# Engineering an antibody Fv against an acyl carrier protein

Target, an acyl carrier protein from Actinomycetes: MSTDVATAAETVRRIWTEVLGDAPGNGAGATFFESGGESITATRLVIRIEEELGAEIEVGDIFEEDPTLESLVRLVGARSGGSEVTP

Starting Fv (each chain numbered sequentially; H: marks heavy-chain residues, L: light-chain residues, and no prefix the target's): VH: EVQLQQSGTVLARPGASVKMSCEASGYTFTVYRMHWVKQRPGQGLEWIGAINPKYGRASYIQKFKGKAKLTAVTSTTSVYMELSSLTNEDSAVYYCTLDDLLADFYYWGQGTLVTVSA VL: EIVLTQSPVTLSVTPGDSVSLSCRASRDISLIVHWFQQTSHESPRLLIKYGNILDSGIPSRFSGSGSGTDFTLSINSVETEDFGMYFCQQGLWRPYTFGGGTKLEIK

Structure prediction before any mutation:
């Protein structure tokens, strides 16, 4: 079930929290790796995002960008250039 | 318990097309991406592309754009790869493999041998 | 595209020898490297994931090390079932690429 941008952002926040164990907090500037991320959790993050949202985020994107939650939300939005819903 | 069962050997003429299958079982089909890998005799492994069966979205390396076409059928939990305009360069074993929770290729099909000859 | 260069191309050893197989990446791939074994007539078998994590059911004589651009697969005391091809693979960026392989053969 695909939805608007706000729902996609909410999904990314949930996945981030589930993968990393702790939320970075509202307005926090902590990046993925500052939050304790590493190769395995980066891979889980990317797979979960594609599974739930269809956005093609690569593991290399996480390593190259070292995103904050907010910048990851923007990256996912940029990579969601197609359908948000599948059968 | 995860199984990837591939279709049988194909003998084809140059210029023809072939469609091979990979039937998945033992997991929720729409959760993971299915990848395809080519191996020519005595050669290394070459990644062709992948399909996300939930969205039907496929991606390919440049070499295989227009050559390979991946489709997924959820009702039979199967992915298909069609190779068009076959040449001797397409003679190879083609494997399907699963991109699981950790994005490693733990589960592999048994391979489909394609032989292209006049 | 990230090129993985494996060396040596062929290693001839006697069972009981210990060996190291090299995989060098054309650019930094962090720890996103996996190692596969392929014996004749079979699909590739995952051995090591993420540089140094032994896959389930793989004997402890196999180990992986390295990060960045230089990676090593080590086999402590080679057994007869270990002979075959070994490939490294990177999963950082598409297209995912494999090394050309190292053939481990009996002397």
């Amino acid at each position: 079930m695909s939805t608007d941008v706000a729902t996609a952002a909410e999904t990314v926040r949930r996945i981030w929290t589930e993968v990393l164990g702790d939320a970075p907090g509202n307005g926090a500037g902590a990046t993925f790796f500052e939050s304790g991320g590493e190769s395995i959790t980066a891979t889980r993050l990317v797979i979960r995002i594609e599974e739930e949202l269809g956005a093609e985020i690569e593991v290399g994107d996480i390593f190259e960008e070292d995103p904050t939650l907010e910048s990851l939300v923007r990256l996912v939005g940029a990579r969601s250039g197609g359908s948000e819903v599948t059968p | 318990e995860v199984q990837l069962q591939q279709s049988g050997t194909v003998l084809a003429r140059p210029g023809a097309s072939v469609k091979m299958s990979c039937e998945a079982s033992g997991y929720t089909f729409t959760v993971y991406r299915m990848h395809w890998v080519k191996q020519r005799p005595g050669q290394g492994l070459e990644w062709i592309g992948a399909i996300n069966p939930k969205y039907g979205r496929a991606s390919y390396i440049q070499k295989f754009k227009g050559k390979a076409k991946l489709t997924a059928v959820t009702s039979t939990t199967s992915v298909y790869m069609e190779l068009s305009s076959l040449t001797n360069e397409d003679s190879a074993v083609y494997y399907c493999t699963l991109d699981d929770l950790l994005a490693d290729f733990y589960y592999w099909g048994q391979g489909t041998l394609v032989t292209v000859s006049a | 595209e990230i090129v993985l260069t494996q060396s040596p191309v062929t290693l001839s050893v006697t069972p009981g020898d210990s060996v190291s197989l090299s995989c060098r990446a054309s650019r930094d791939i962090s720890l996103i490297v996996h190692w596969f074994q392929q014996t004749s007539h079979e699909s590739p078998r995952l051995l090591i994931k993420y540089g140094n994590i032994l896959d389930s059911g793989i004997p402890s004589r196999f180990s992986g090390s390295g990060s960045g651009t230089d990676f090593t697969l080590s086999i402590n005391s080679v057994e007869t079932e270990d002979f075959g091809m070994y490939f490294c693979q990177q999963g950082l960026w598409r297209p995912y690429t494999f090394g050309g392989g190292t053939k481990l053969e009996i002397k």

All structures and binding effects described here are computed, not measured.

## Design 1: L:I32T

In simulations of the complex, the L:I32T variant is predicted to bind far less favorably than its parent, the starting Fv. L:Ile32 in CDR-L1 rests against Ser39, Val59 and Phe63, whereas the threonine variant has no reliable pose. A hydroxyl group probably suits this largely hydrophobic patch poorly. The starting Fv remains the parent.

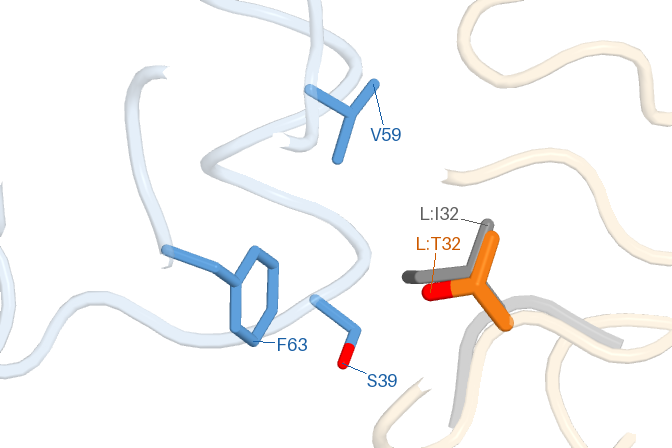
L:I32T near Ser39, Val59 and Phe63, overlaid on the parent's pose, with the old side chain gray, the new one orange and target residues blue. These views use one predicted model apiece and draw its polar contacts as dashes; the description keeps to bonds found in a majority of the models.

## Design 2: H:R57Y/L:S30D/L:L92W

With H:R57Y/L:S30D/L:L92W present, the binder's hold is predicted to loosen greatly. In the parent, H:Arg57 hydrogen-bonds to the Gly54 backbone, L:Ser30 touches Phe63, and L:Leu92 nestles against Val59, Gly60 and Phe63. The variant cannot be placed with confidence. Altered charge or the bulk of tryptophan could be responsible, and none of the changes is kept.

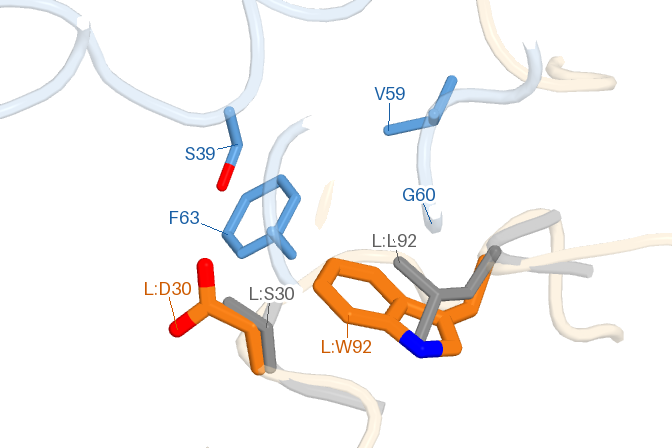
L:L92W and L:S30D near Ser39, Val59, Gly60 and Phe63, overlaid on the parent's pose.

## Design 3: H:L101R/H:L102G/L:Y50T/L:I53M

The modelled complex bearing H:L101R/H:L102G/L:Y50T/L:I53M is likely far looser than the parent's. The two CDR-H3 leucines graze the target helix around Arg44 and Ile47. In CDR-L2, L:Tyr50 and L:Ile53 cover Ile40, and the tyrosine hydrogen-bonds to Thr43. No dependable pose emerges, perhaps because so much of this helix's cover changes at once. The parent stands.

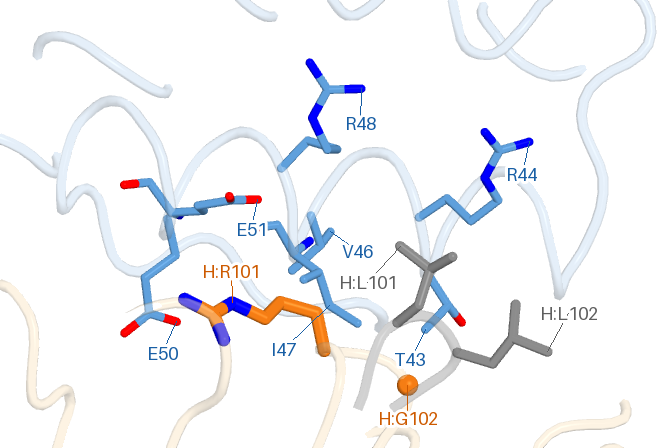
H:L101R and H:L102G near Thr43, Arg44, Ile47 and Glu51, overlaid on the parent's pose.

## Design 4: H:R57T

Per the model, H:R57T probably lowers affinity sharply. H:Arg57 reaches from CDR-H2 to a target loop, bonding to the Gly54 backbone and lying along Glu56. The variant's pose is uncertain, but short, neutral threonine presumably supplies neither the reach nor the charge this acidic loop favors. Arginine stays.

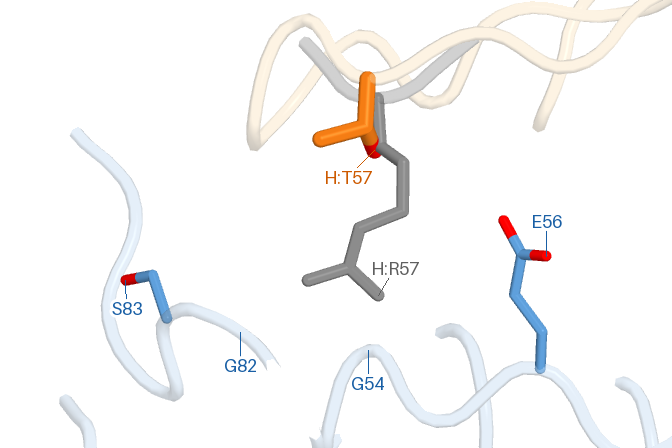
H:R57T near Gly54 and Glu56, overlaid on the parent's pose.

## Design 5: H:N52Y/H:Y55K/L:S30D/L:Y50S

In simulations, the H:N52Y/H:Y55K/L:S30D/L:Y50S variant is predicted to bind less favorably than the parent. The changes replace side chains that hydrogen-bond to Glu50 (H:Asn52), the Glu52 and Gly54 backbone (H:Tyr55) and Thr43 (L:Tyr50), along with the serine beside Phe63. With no trustworthy pose, the loss cannot be traced to any one of them. All are dropped.

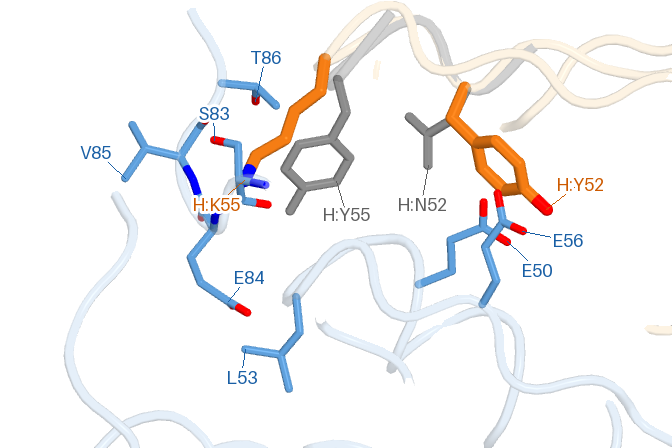
H:Y55K and H:N52Y near Glu50, Leu53 and Glu56, overlaid on the parent's pose.

## Design 6: L:S30D

Provided L:S30D is present, the modelled hold weakens drastically. L:Ser30 in CDR-L1 contacts Phe63, while the aspartate variant finds no convincing pose. A carboxylate may be unwelcome beside an aromatic ring on an already acidic target. This change alone could account for the losses in designs 2 and 5, and it is discarded.

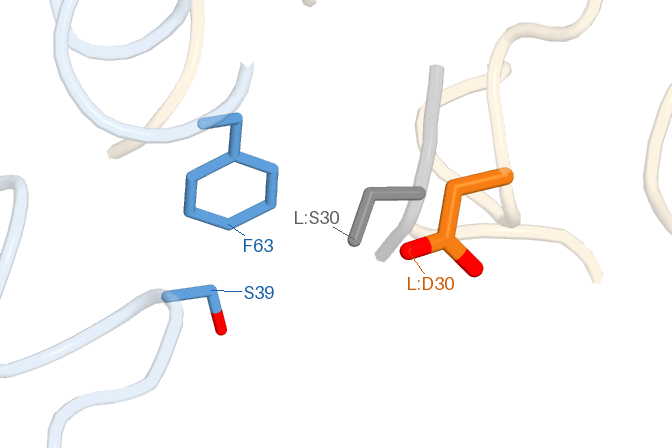
L:S30D with Ser39 and Phe63.

## Design 7: L:R94F

The complex bearing L:R94F is predicted to be much looser than the parent's. L:Arg94 in CDR-L3 forms salt bridges with Glu50 and Glu56 and lies against Glu58, to which its backbone also hydrogen-bonds. Phenylalanine cannot pair with these carboxylates, which plausibly explains why no clear pose is found. Arginine is retained.

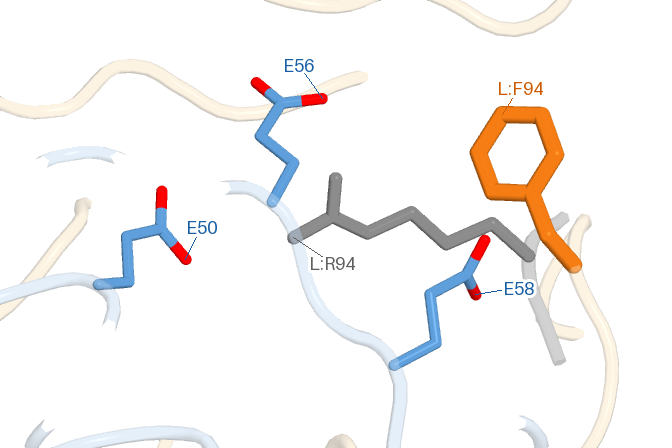
L:R94F near Glu50, Glu56 and Glu58, overlaid on the parent's pose.

## Design 8: H:L101D

Per the model, H:L101D probably boosts affinity. H:Leu101 in CDR-H3 only brushes Arg44 and Ile47, so little packing is at stake. The aspartate, however, sits near Glu51, a like charge, and the contacts do not explain the gain. This variant becomes the parent.

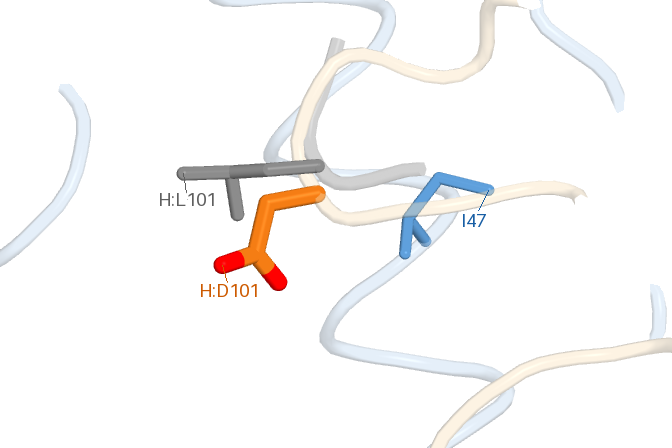
H:L101D with Ile47.

## Design 9: L:S30R

In simulations, the L:S30R variant is predicted to bind more favorably than the parent. Arginine contacts Phe63, just as serine does. Its longer side chain may cover the ring better, and its positive charge may complement the acidic target, consistent with the opposite result for aspartate. The change is carried forward.

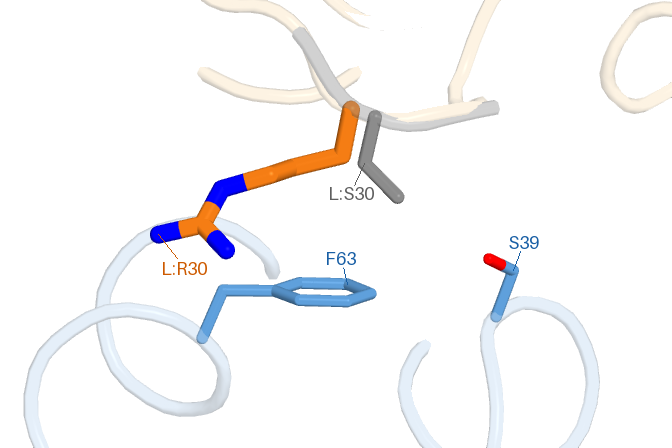
L:S30R with Ser39 and Phe63.

## Design 10: L:W93S

With L:W93S in place, the hold on the target is expected to loosen. L:Trp93 in CDR-L3 spreads across Glu58, Gly60, Asp61 and Glu64. Serine makes no lasting contact, and the binder adopts a different pose, suggesting that this side chain is too short to engage the surface. The parent is unchanged.

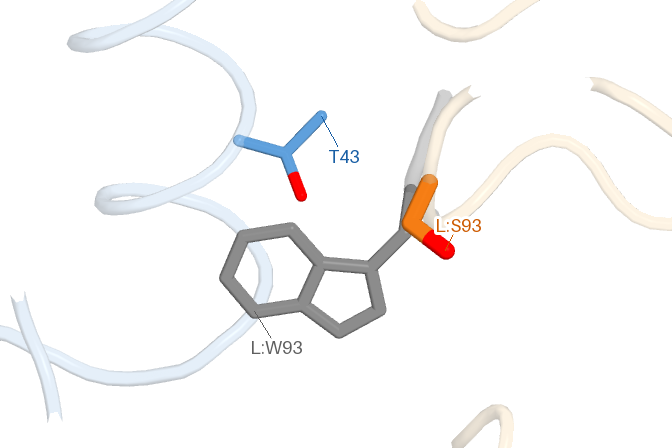
L:W93S with Thr43, the parent overlaid on the new pose.

## Design 11: H:R33H/L:R30N/L:G91T/L:W93Y

The modelled complex bearing H:R33H/L:R30N/L:G91T/L:W93Y is likely about as tight as the parent's. H:His33 in CDR-H1 trades a salt bridge with Glu50 for a hydrogen bond. L:Asn30 still meets Phe63, and L:Thr91, like glycine, only skims Val59. L:Tyr93 adds hydrogen bonds to Glu64 and the Gly60 and Asp61 backbone, while H:Ala103 loses contact with Ile47. Gains and losses may cancel, and the parent is kept.

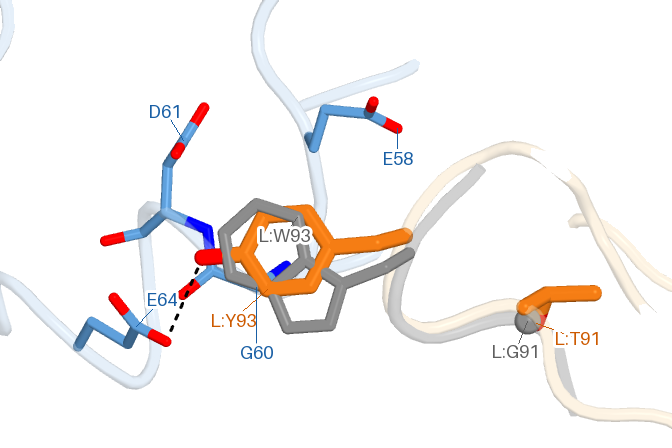
L:W93Y and L:G91T with Glu58, Gly60, Asp61 and Glu64.

## Design 12: H:V31K/H:A103L/L:L31D/L:I32V

Per the model, H:V31K/H:A103L/L:L31D/L:I32V probably raises affinity. H:Lys31 keeps valine's contact with Glu51 and brings a complementary charge. H:Leu103 rests on Ile47, where alanine meets both Thr43 and Ile47. L:Asp31 turns a glancing contact with Ser39 into a hydrogen bond.

L:Val32 touches Ser39, Val59 and Phe63 only lightly. Valine is nearly the shape of threonine, so its tolerance here hints that polarity is the problem in design 1. No single change can be credited, and all four enter the new parent.

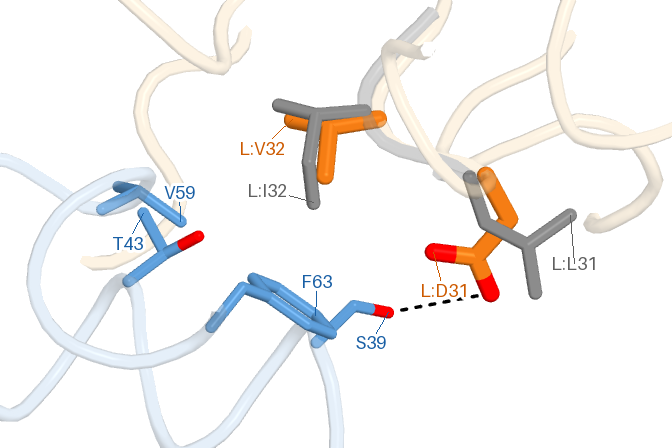
L:I32V and L:L31D with Ser39, Thr43, Val59 and Phe63.

## Design 13: H:L103F/L:L92M/L:R94A/L:Y96F

In simulations, the H:L103F/L:L92M/L:R94A/L:Y96F variant is predicted to bind far less favorably than the parent. The changes alter the leucines facing Ile47 and the Val59–Phe63 patch, remove the L:Tyr96 hydroxyl near Glu58, and eliminate the L:Arg94 salt bridge to Glu50. No pose is well supported. Design 7 makes the lost arginine a likely cause, though the others may contribute. None is adopted.

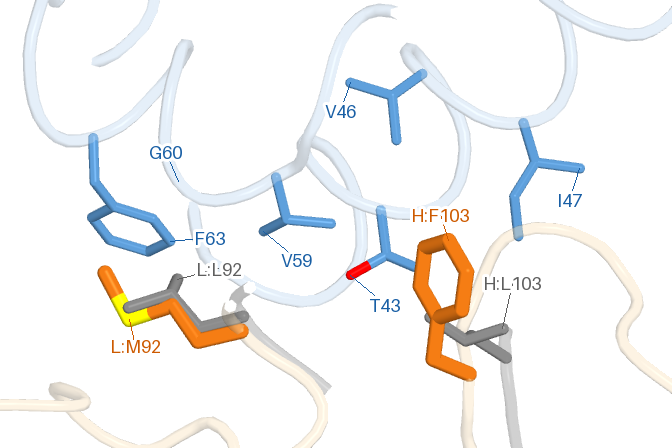
L:L92M and H:L103F near Thr43, Ile47, Val59 and Phe63, overlaid on the parent's pose.

## Design 14: L:W93N

With L:W93N present, the predicted hold stays about the same. Asparagine gives up tryptophan's broad contact and merely grazes Glu58, Gly60 and Asp61. Nearby, L:Leu92 gains a backbone hydrogen bond with Val59, and L:Tyr96 bonds to Glu58. These may provide compensation that serine does not, so a large ring appears dispensable. The parent stays.

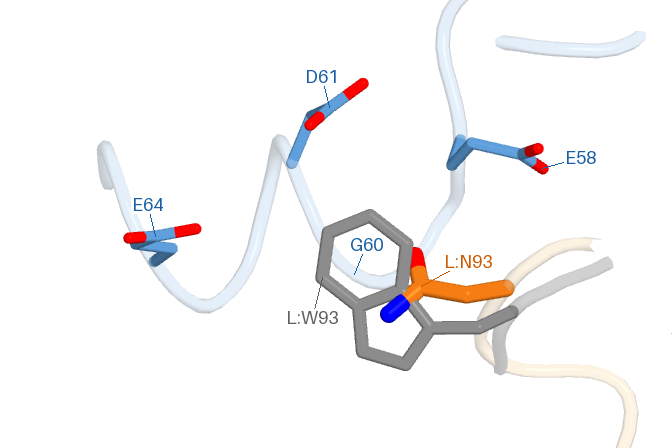
L:W93N with Glu58, Gly60, Asp61 and Glu64.

## Design 15: H:Y55H

The computed complex bearing H:Y55H is likely little different from the parent's. H:Tyr55 in CDR-H2 lies against Gly54 and hydrogen-bonds to the Glu51 and Gly54 backbone, whereas histidine makes only faint contact with Glu50 and Gly54. The contacts do not show why this costs so little. Tyrosine remains in the parent.

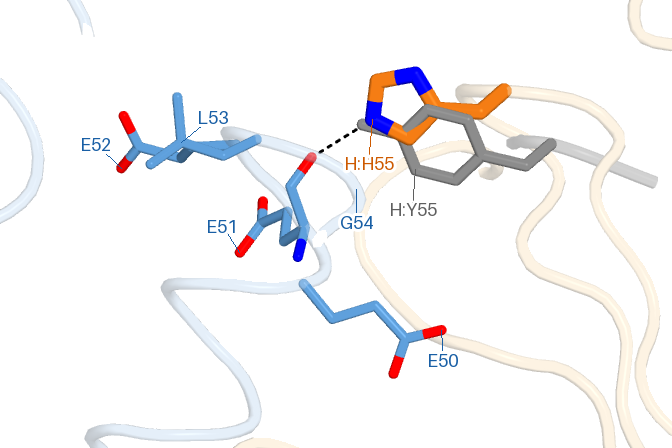
H:Y55H with the target segment from Glu50 to Gly54.

## Design 16: H:Y55W/L:G91T/L:W93N

Per the model, H:Y55W/L:G91T/L:W93N probably improves affinity. H:Trp55 covers Glu52, Leu53 and Gly54 at the end of the helix and hydrogen-bonds to the Glu50 and Glu51 backbone. L:Thr91 stays marginal to Val59, and L:Asn93 bonds to the Gly60 backbone. The L:Leu92 and L:Tyr96 bonds of design 14 return, although H:Arg57 loses a salt bridge with Glu56.

Since L:W93N alone is neutral, the broader cover from H:Trp55 is an attractive explanation, but its effect is not isolated. All three changes are carried forward.

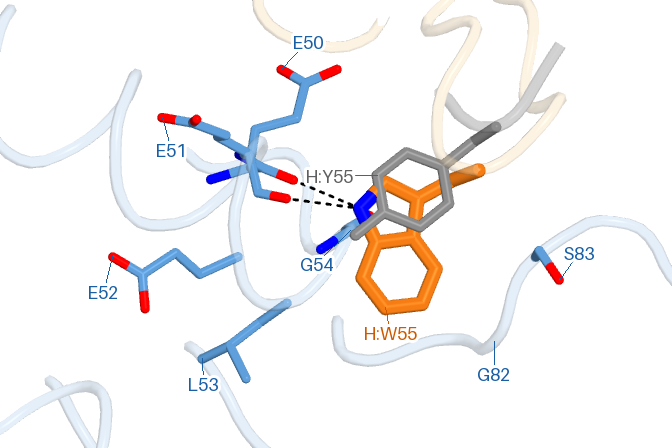
H:Y55W with the target segment from Glu50 to Gly54.

## Design 17: H:W55N/H:S59H/H:D101L/L:D31Y

In simulations, the H:W55N/H:S59H/H:D101L/L:D31Y variant is predicted to bind much less favorably than the parent. H:Asn55 keeps none of tryptophan's steady contacts, and L:Tyr31 touches Ser39 without aspartate's hydrogen bond. H:His59 gains a bond to Glu56, and H:Leu101 meets Ile47, but the latter reverses the favorable change of design 8.

The pose shifts, bringing L:Val32 against Phe63 while H:Arg33 loses its packing with Glu50, H:Lys54 its bond to Glu51 and L:Tyr96 its bond to Glu58. These losses apparently outweigh the new contacts, and the parent stands.

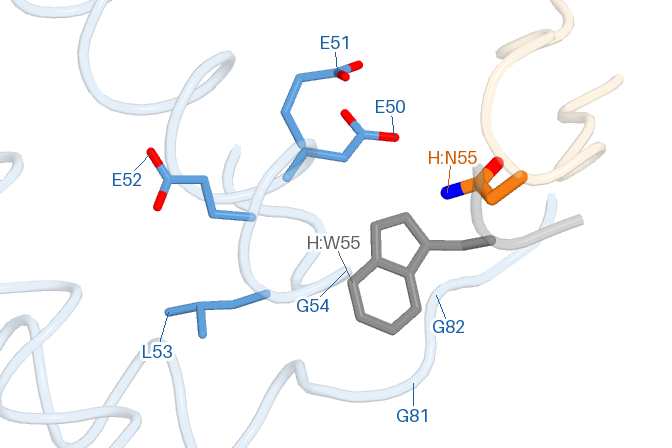
H:W55N with the target segment from Glu50 to Gly54.

## The final design

Design 16 is the best overall, with a confidently modelled interface and far better predicted binding than the starting Fv. It carries H:V31K/H:Y55W/H:L101D/H:A103L and L:S30R/L:L31D/L:I32V/L:G91T/L:W93N.

Final sequence: VH: EVQLQQSGTVLARPGASVKMSCEASGYTFTKYRMHWVKQRPGQGLEWIGAINPKWGRASYIQKFKGKAKLTAVTSTTSVYMELSSLTNEDSAVYYCTLDDDLLDFYYWGQGTLVTVSA VL: EIVLTQSPVTLSVTPGDSVSLSCRASRDIRDVVHWFQQTSHESPRLLIKYGNILDSGIPSRFSGSGSGTDFTLSINSVETEDFGMYFCQQTLNRPYTFGGGTKLEIK

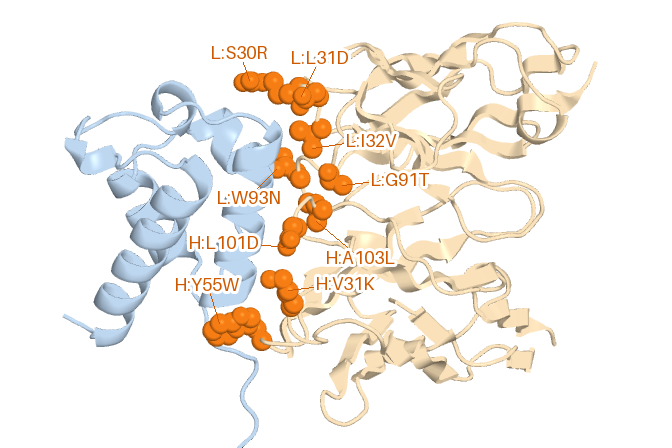
The final complex, with the target pale blue, the binder pale orange and the side chains that differ from the start as orange spheres.

## What this target wants

The predictions favor long, positive side chains facing the acidic stretch from Glu50 to Glu58. L:Arg94 pairs with Glu50, Glu56 and Glu58, and H:Arg57 engages Gly54 and Glu56. Around them, the favored design has hydrogen-bonding groups at H:52 and L:96 and a broad aromatic side chain at H:55.

The Val59–Phe63 patch appears to suit leucine at L:92, a nonpolar residue at L:32 and arginine at L:30. Along the helix from Ser39 to Ile47, the favored arrangement combines leucines at H:102 and H:103 with hydrogen bonds from L:Asp31 and L:Tyr50. Aspartate is preferred to leucine at H:101 for reasons the contacts leave open, and L:93 accepts tryptophan or asparagine.

The predictions argue against removing the arginine at H:57 or L:94, and against aspartate at L:30, threonine at L:32 or serine at L:93.